# Tuning a minibinder against a bacterial GGDEF domain-containing protein

The target is a bacterial GGDEF domain-containing protein, and the sequence used here may represent just one of its domains. The binding site combines a largely hydrophobic helix face, a short strand near the N-terminus and several neighboring loops.

Target sequence: MAGVHFGFDNFKQLLELNIGISERLDESRSESFTLLYCDFSTVSQEVIKSSLESVLRTSDSIVNSESDYFFVLPYTDKYGAEIVKNMFRDFFARELDSYMVSYPKDGEKPRQLLEELRDTVSTTYQNDLRCLDKFIQYR

The binder is a 64-residue miniprotein with three helices.

Starting sequence: MKTREERILEVMEEYEEKYVELLKGNRPAIIEFYENRARYFEENGYLEKAAKSRAIAEELKRQQ

Structure prediction before any mutation:
Amino acid sequence: MAGVHFGFDNFKQLLELNIGISERLDESRSESFTLLYCDFSTVSQEVIKSSLESVLRTSDSIVNSESDYFFVLPYTDKYGAEIVKNMFRDFFARELDSYMVSYPKDGEKPRQLLEELRDTVSTTYQNDLRCLDKFIQYR
Amino acid sequence: MKTREERILEVMEEYEEKYVELLKGNRPAIIEFYENRARYFEENGYLEKAAKSRAIAEELKRQQ
């Protein structure tokens, strides 16, 4: 069962929706949902599609810009997100450039979460993630 | 009943329309969304909710 694929232009709104869900749950968790980034540039589209069906839960949301994939994992801390990343790694039989940020520990607004993600990925993996600039530079 | 699973279930239902609004204009994705919910409910033993979600998905398919 695959998650649901949203349009990349709706990424900020998708994050705002998940922040609202976390506030409604009112659980005082430092990692209420986790945003997982994976670089799928070495994987064919057909294999990517199969992996999404095998790895993701029905509640998970997907956006992508070209080969940069972003998974919003509701009700999931970084431990759970690591399991998802490792399932992709095992499915592809290769290590993936990846990073995860969690609401609210790593940011309380979409811009904060995306800025940390872009900044860390750009310094760690030499990928600028310019696709995120429109969500970060807008005030 | 106030288990975490039950609270999540309430939130899933409460936010359904907001998810669908983000998918407006993408009928195949909306169908997939409801099919995913039906599977979730079925796997967790909520058979009435599963049938409801599947009926919505089937109706959307007929309208295409």

All the structures and binding effects described here come from computation, and none has been measured.

In the starting model, binder helix 1 lies along the target helix. Its I8, V11, Y15, Y19 and L22 cover a strip running from target L25 through I21 and L17 to L14. Binder L23 and F33 meet the target strand, while binder R4 and E14 form salt bridges with target E27 and R24, respectively. Each design below mutates the best sequence so far, the incumbent, and is compared with it.

## 1. Y15G/K18P

Y15G/K18P is predicted to make the binder less potent than the starting design, which remains the incumbent.

Binder Y15 rests against target L17, G20, I21 and R24 and hydrogen-bonds to the G20 backbone. Glycine gives up nearly all of this and only grazes I21. Proline at position 18 keeps the lysine's contact with target L17. Both new residues can destabilize a helix, but the missing aromatic ring is the most visible explanation.

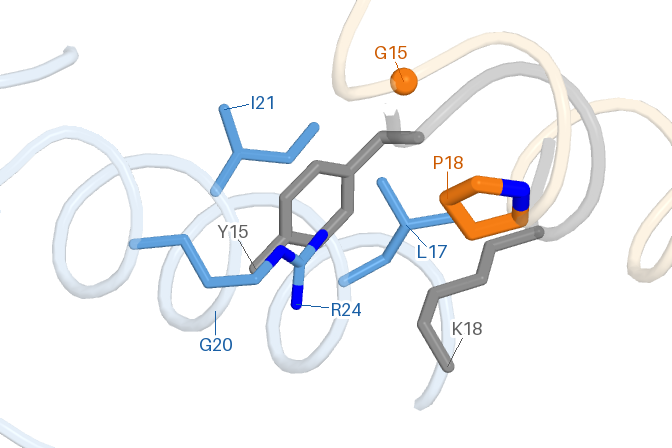
Y15G/K18P beside target L17, G20, I21 and R24, with old side chains in gray, new ones in orange and target residues in blue. The close-ups each come from a single predicted structure, whose polar contacts are dashed; the text counts only contacts that most of the models share.

## 2. E14M/L23M

In the modelled complex, E14M/L23M is a strongly affinity-reducing change, and it is discarded.

E14M removes the charge that pairs with target R24. L23M puts a more flexible chain where leucine nestles against target V4 and F6. Either could be costly, but the variant cannot be placed reliably on the target, so its contacts are unknown.

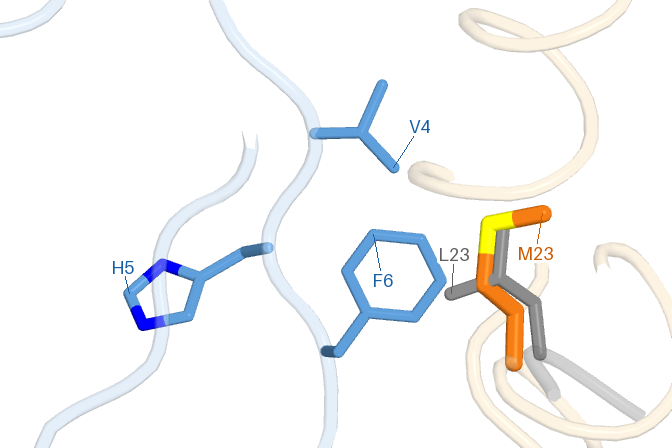
L23M with target V4, H5 and F6.

## 3. V11T/Y15M

The expected effect of V11T/Y15M is much weaker binding, so the incumbent stays.

Binder V11 sits among target I21, R24 and L25. Threonine has a similar shape but brings a hydroxyl to this mostly greasy patch. The binder shifts: T11 only brushes target Y75, M15 finds no lasting partner, and binder Y19 loses target I21. Together, the mutations seem to loosen the hold around I21.

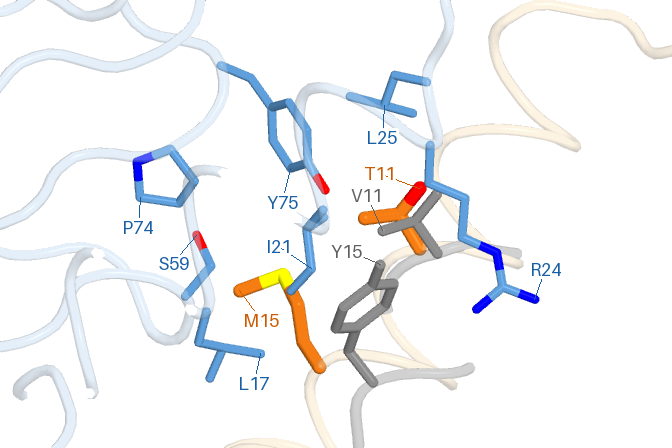
V11T/Y15M with target residues including L17, I21, R24, L25 and Y75.

## 4. K18E/N36A

K18E/N36A is predicted to leave the binder far less potent, and neither mutation is kept.

Binder E18 still touches target L17 despite the charge reversal. On helix 2, alanine cannot reproduce the hydrogen bond from N36 to the backbone of target A2, and it hardly reaches target T58. Other contacts rearrange, and binder R4 loses its salt bridge to target E27. Losing the polar anchor at position 36 is a plausible cause, though the new charge may contribute.

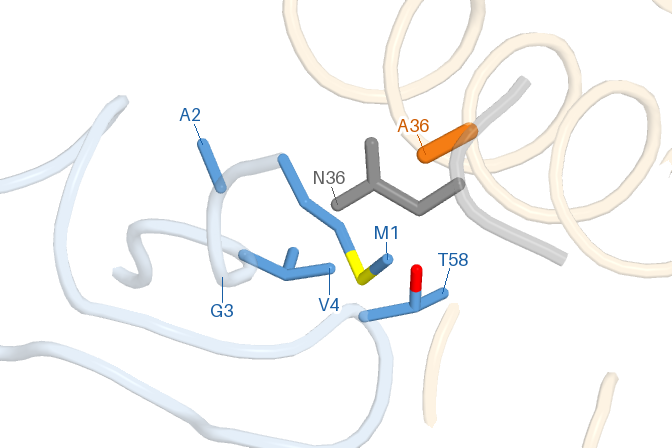
N36A with target M1, A2, G3, V4 and T58.

## 5. R7Y/L22E

R7Y/L22E is computed to reduce affinity, leaving the incumbent in place.

Binder L22 normally tucks against target F6, Q13, L14 and L17, where a carboxylate would be expensive to bury. Binder R7 hydrogen-bonds to the backbone of target L25. The variant docks differently, with Y7 on target Y75 and E22 beside target M87 and the like-charged D90. The move suggests that the original site accommodates this pair poorly.

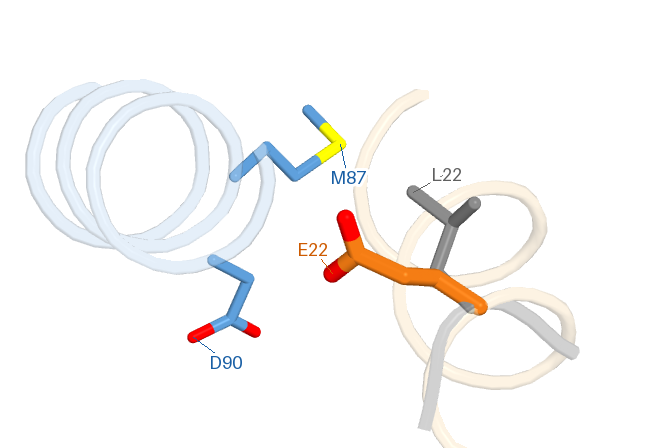
L22E near target M87 and D90, with the old binder superimposed on the new pose.

## 6. K18P/E32Q

The predicted effect of K18P/E32Q is stronger binding, and this design becomes the incumbent.

Binder P18 retains the contact with target L17. Neutral Q32 lightly touches target A2, G3 and V4, where glutamate only skimmed G3. Elsewhere, binder Y19 gains a hydrogen bond to target N18, binder N36 gains one to the backbone of target T58, and binder L22 settles against target N10, although binder Y15 slips off target R24.

Better overall seating may explain the gain, which cannot be assigned to either mutation alone. Proline's acceptability here also points toward glycine as the problem in design 1.

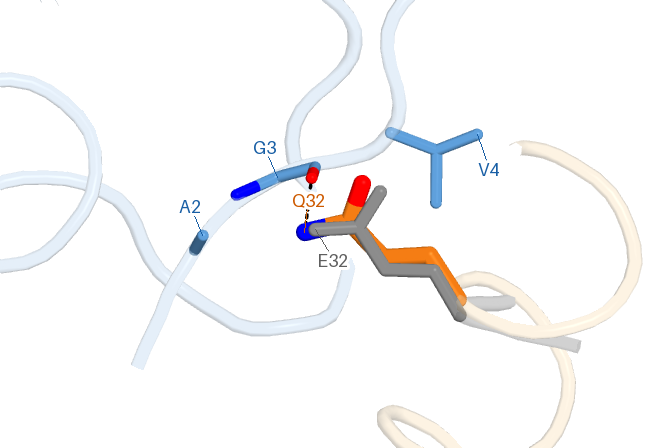
E32Q with target A2, G3 and V4.

## 7. E14Y/L22Y/L23M/E43L

Modelling suggests that E14Y/L22Y/L23M/E43L renders the binder far less potent than the new incumbent, so it is dropped.

No dependable binding arrangement emerges. The mutations remove the charge facing target R24 and replace both leucines that flank target F6, one with a bulkier ring. Binder E43 only grazes target M1 beforehand, making it a less obvious suspect.

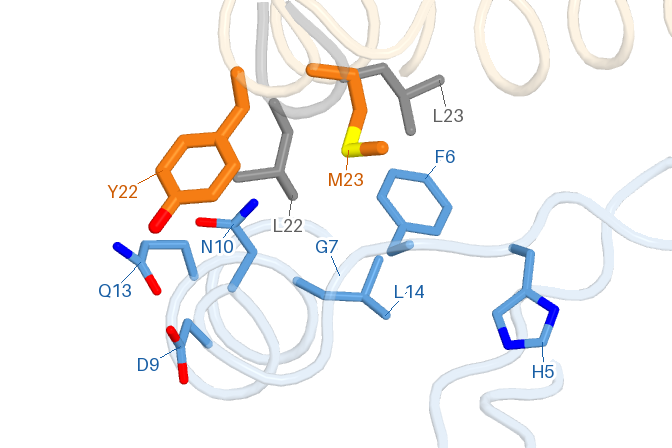
L22Y/L23M overlaid on the earlier design's pose, near target F6, N10, Q13 and L14.

## 8. R4Q/I8V/Y19N/L23V

R4Q/I8V/Y19N/L23V sharply lowers predicted affinity and is not carried forward.

Every substitution shortens a side chain. In the incumbent, binder I8 reaches target L25 and Y75, binder Y19 spans target F6, L17 and I21, and binder L23 covers target V4 and F6. The variant adopts another orientation, in which Q4, V8 and V23 make no consistent contact and N19 lies against target Q13. Too much hydrophobic surface has probably been removed.

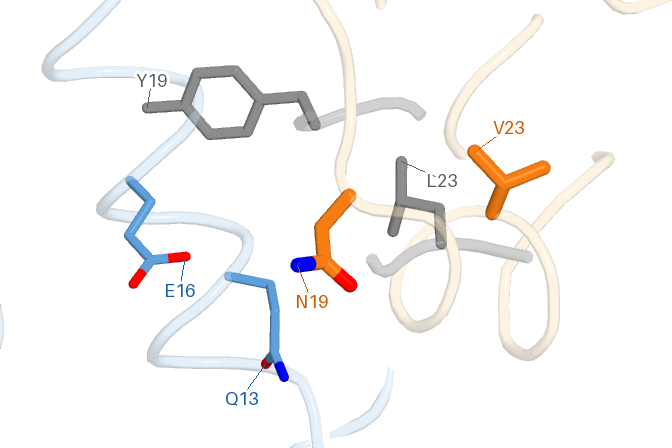
Y19N/L23V near target Q13 and E16, with the old binder superimposed on the new pose.

## 9. Y19M/L23Y/A29H/E43W

Binding is expected to become much weaker with Y19M/L23Y/A29H/E43W, and the incumbent stands.

Methionine lacks both the ring of binder Y19 and the hydroxyl available to bond with target N18. The other mutations add bulk near the target's N-terminal residues, including V4 and H5, which little A29 of the binder just touches. Crowding is possible, but the modelled placement is too uncertain to show it.

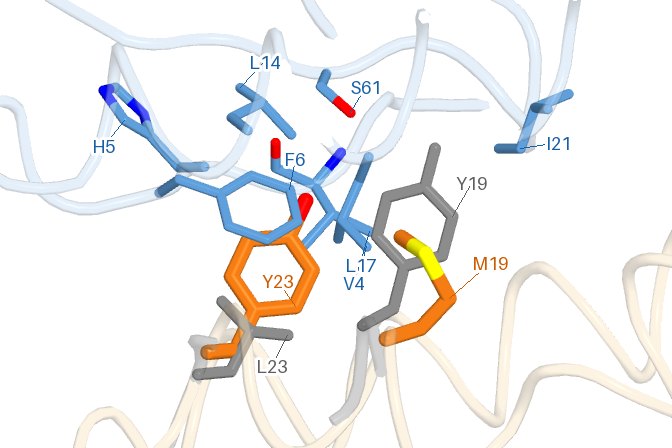
Y19M/L23Y overlaid on the earlier design's pose, near target V4, F6, L14, L17 and I21.

## 10. L9V/Y15F/R39I/K52R

L9V/Y15F/R39I/K52R is predicted to make the binder more potent, and all four mutations pass into the new incumbent.

Binder F15 lies against target G20, I21 and R24, giving up tyrosine's contact with L17 and its hydrogen bond to G20. That hydroxyl therefore appears dispensable. Binder I39 keeps the contact with target T58 and adds target M1, a suitable nonpolar partner. Binder positions 9 and 52 have no persistent target contact before or after, so the interface cannot explain any part they play. Which mutation drives the gain remains open.

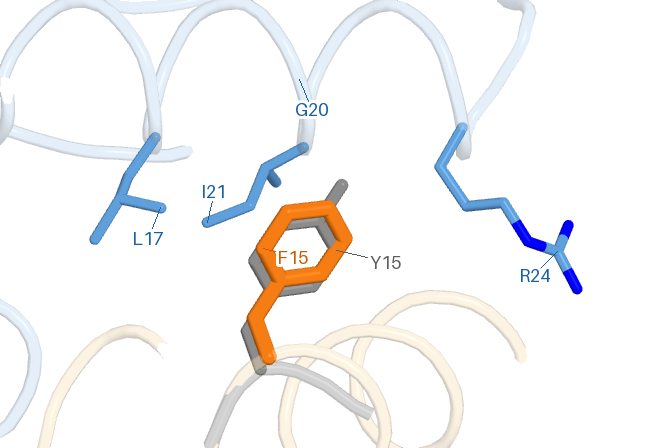
Y15F with target L17, G20, I21 and R24.

## 11. F33M/N36Q

For the modelled complex, F33M/N36Q brings a large loss of affinity, and it is set aside.

Binder M33 still meets target V4, and Q36 still meets target T58. Glutamine, however, is one methylene longer than asparagine, and the hydrogen bonds to the backbones of target A2 and T58 disappear. Binder I8 and Y19 also lose some packing. A new bond from binder Q32 to the target G3 backbone apparently fails to compensate.

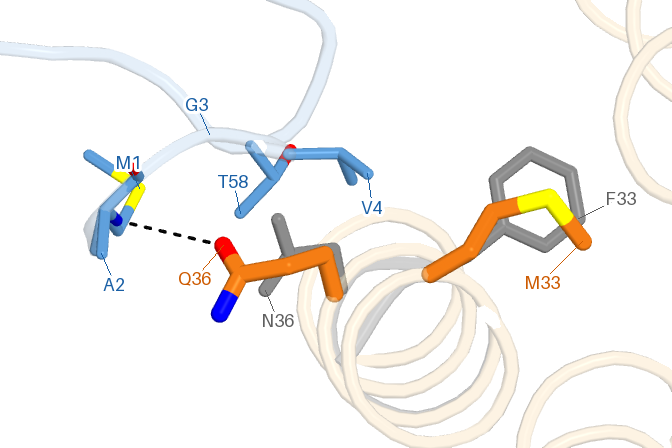
F33M/N36Q with target M1, A2, G3, V4 and T58.

## 12. F33M/N36R

The computed effect of F33M/N36R is much weaker binding, so the incumbent is unchanged.

Binder R36 looks well connected, bonding to the backbones of target A2 and G3 and touching V4 and T58. Yet the T58 hydrogen bond is gone, binder L23 loses target V4, and binder Y19 loses target L14. Because this design and the previous one share F33M, the missing ring could matter as much as the missing asparagine.

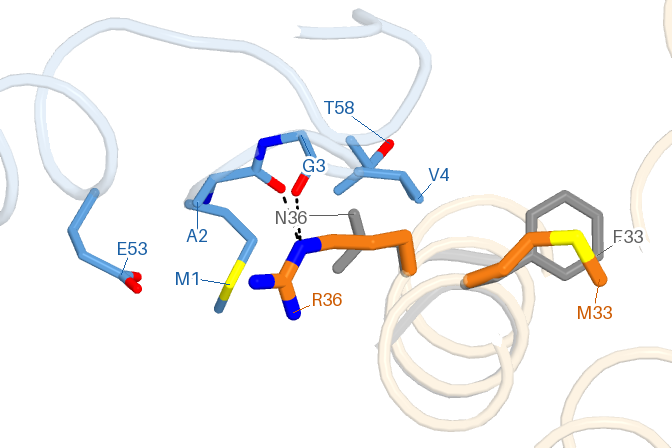
F33M/N36R with target M1, A2, G3, V4, E53 and T58.

## 13. I8L/V11L/L22R/L23M

I8L/V11L/L22R/L23M is expected to render the binder far less potent, and it is rejected.

Three substitutions stay hydrophobic but reshape the surfaces facing target L25, I21 and F6. L22R puts a charge where leucine meets target F6 and L14. As with glutamate in design 5, burying that charge may be unfavorable, although there is no trustworthy pose to confirm this.

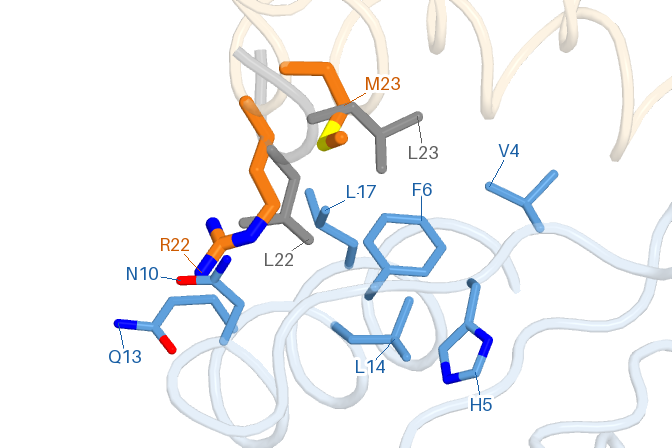
L22R/L23M with target residues including V4, F6, Q13, L14 and L17.

## 14. R4L/L23F

R4L/L23F is predicted to be a severely affinity-reducing change and is not kept.

R4L removes the salt-bridge partner of target E27, while also relieving a possible repulsion from target R29. L23F introduces a broad, rigid ring against target V4 and F6. The complex is too uncertain to separate these effects, but again a design that replaces binder L23 fares poorly.

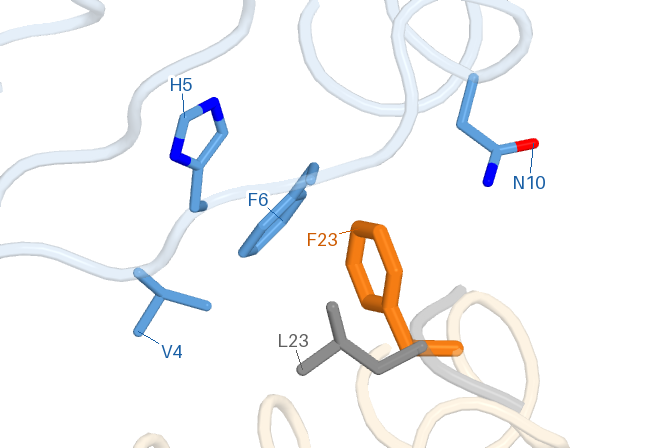
L23F with target V4, H5, F6 and N10.

## 15. F15L/R52K

With F15L/R52K, predicted binding is neither appreciably stronger nor weaker, so the incumbent retains F15 and R52.

Binder L15 holds on to target I21 and R24 but not G20, and binder E14 and Y19 lose some packing. Position 52 still makes no regular contact with the target. In this background, a branched hydrophobic side chain seems able to stand in for the ring at position 15.

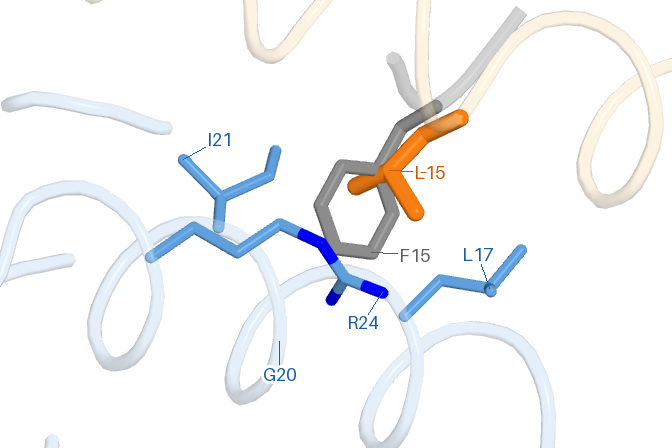
F15L with target L17, G20, I21 and R24.

## 16. E14Q/F15K/A29Y/F33L

Modelling indicates that E14Q/F15K/A29Y/F33L leaves the binder far less potent, and the incumbent remains.

The first two mutations neutralize the partner of target R24 and place a positive charge near R24 and the hydrophobic I21. The others redistribute bulk beside target V4. Repulsion and poor fit are reasonable guesses, but the variant has no well-defined docking position to inspect.

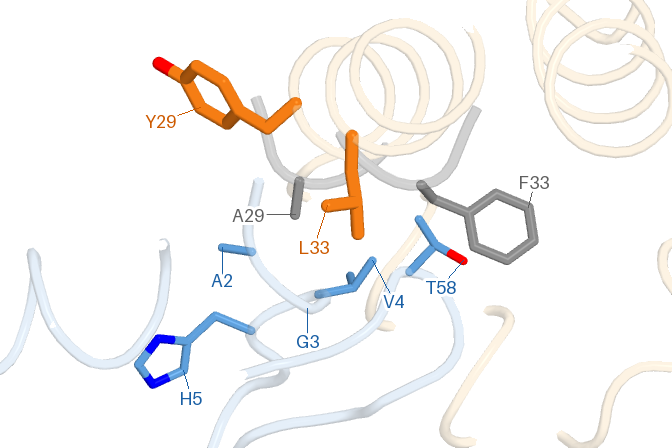
A29Y/F33L overlaid on the earlier design's pose, near target A2, G3, V4, H5 and T58.

## The resulting binder

Design 10 is the best overall. It carries L9V/Y15F/K18P/E32Q/R39I/K52R, has a confidently modelled interface and is predicted to bind far better than the start.

Final sequence: MKTREERIVEVMEEFEEPYVELLKGNRPAIIQFYENRAIYFEENGYLEKAARSRAIAEELKRQQ

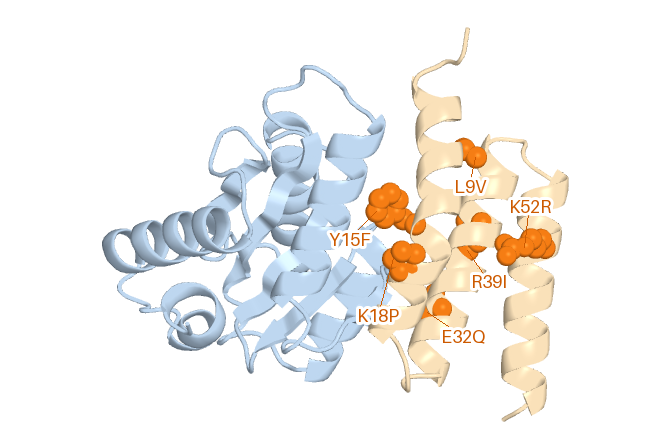
The final complex, with the target in pale blue, the binder in pale orange and side chains that differ from the start as orange spheres.

## What this target wants from a binder

The predictions favor a continuous hydrophobic stripe along binder helix 1. I8 and V11 cover target L25, phenylalanine or leucine at position 15 covers target I21, and Y19, L22 and L23 surround target F6. Binder Y19 also offers a hydrogen bond to target N18, and proline is accommodated at binder position 18. At the rim, the favored design pairs binder E14 with target R24, and binder R4 and R7 with target E27.

On binder helix 2, the predictions favor aromatic F33 against target V4 and the short amide of N36 bonded to the backbones of target A2 and T58. Neutral Q32 and nonpolar I39 accompany the predicted gains.

Because mutations always come in groups here, these preferences are inferences. On the binder, they argue against charge at position 22, glycine or lysine at 15, a polar residue at 11, shrinking Y19, neutralizing E14 and disturbing the F33 and N36 pair. Even hydrophobic swaps call for caution at position 23: designs with methionine, valine, phenylalanine or tyrosine there are all predicted to bind far more weakly, making leucine the best-supported choice.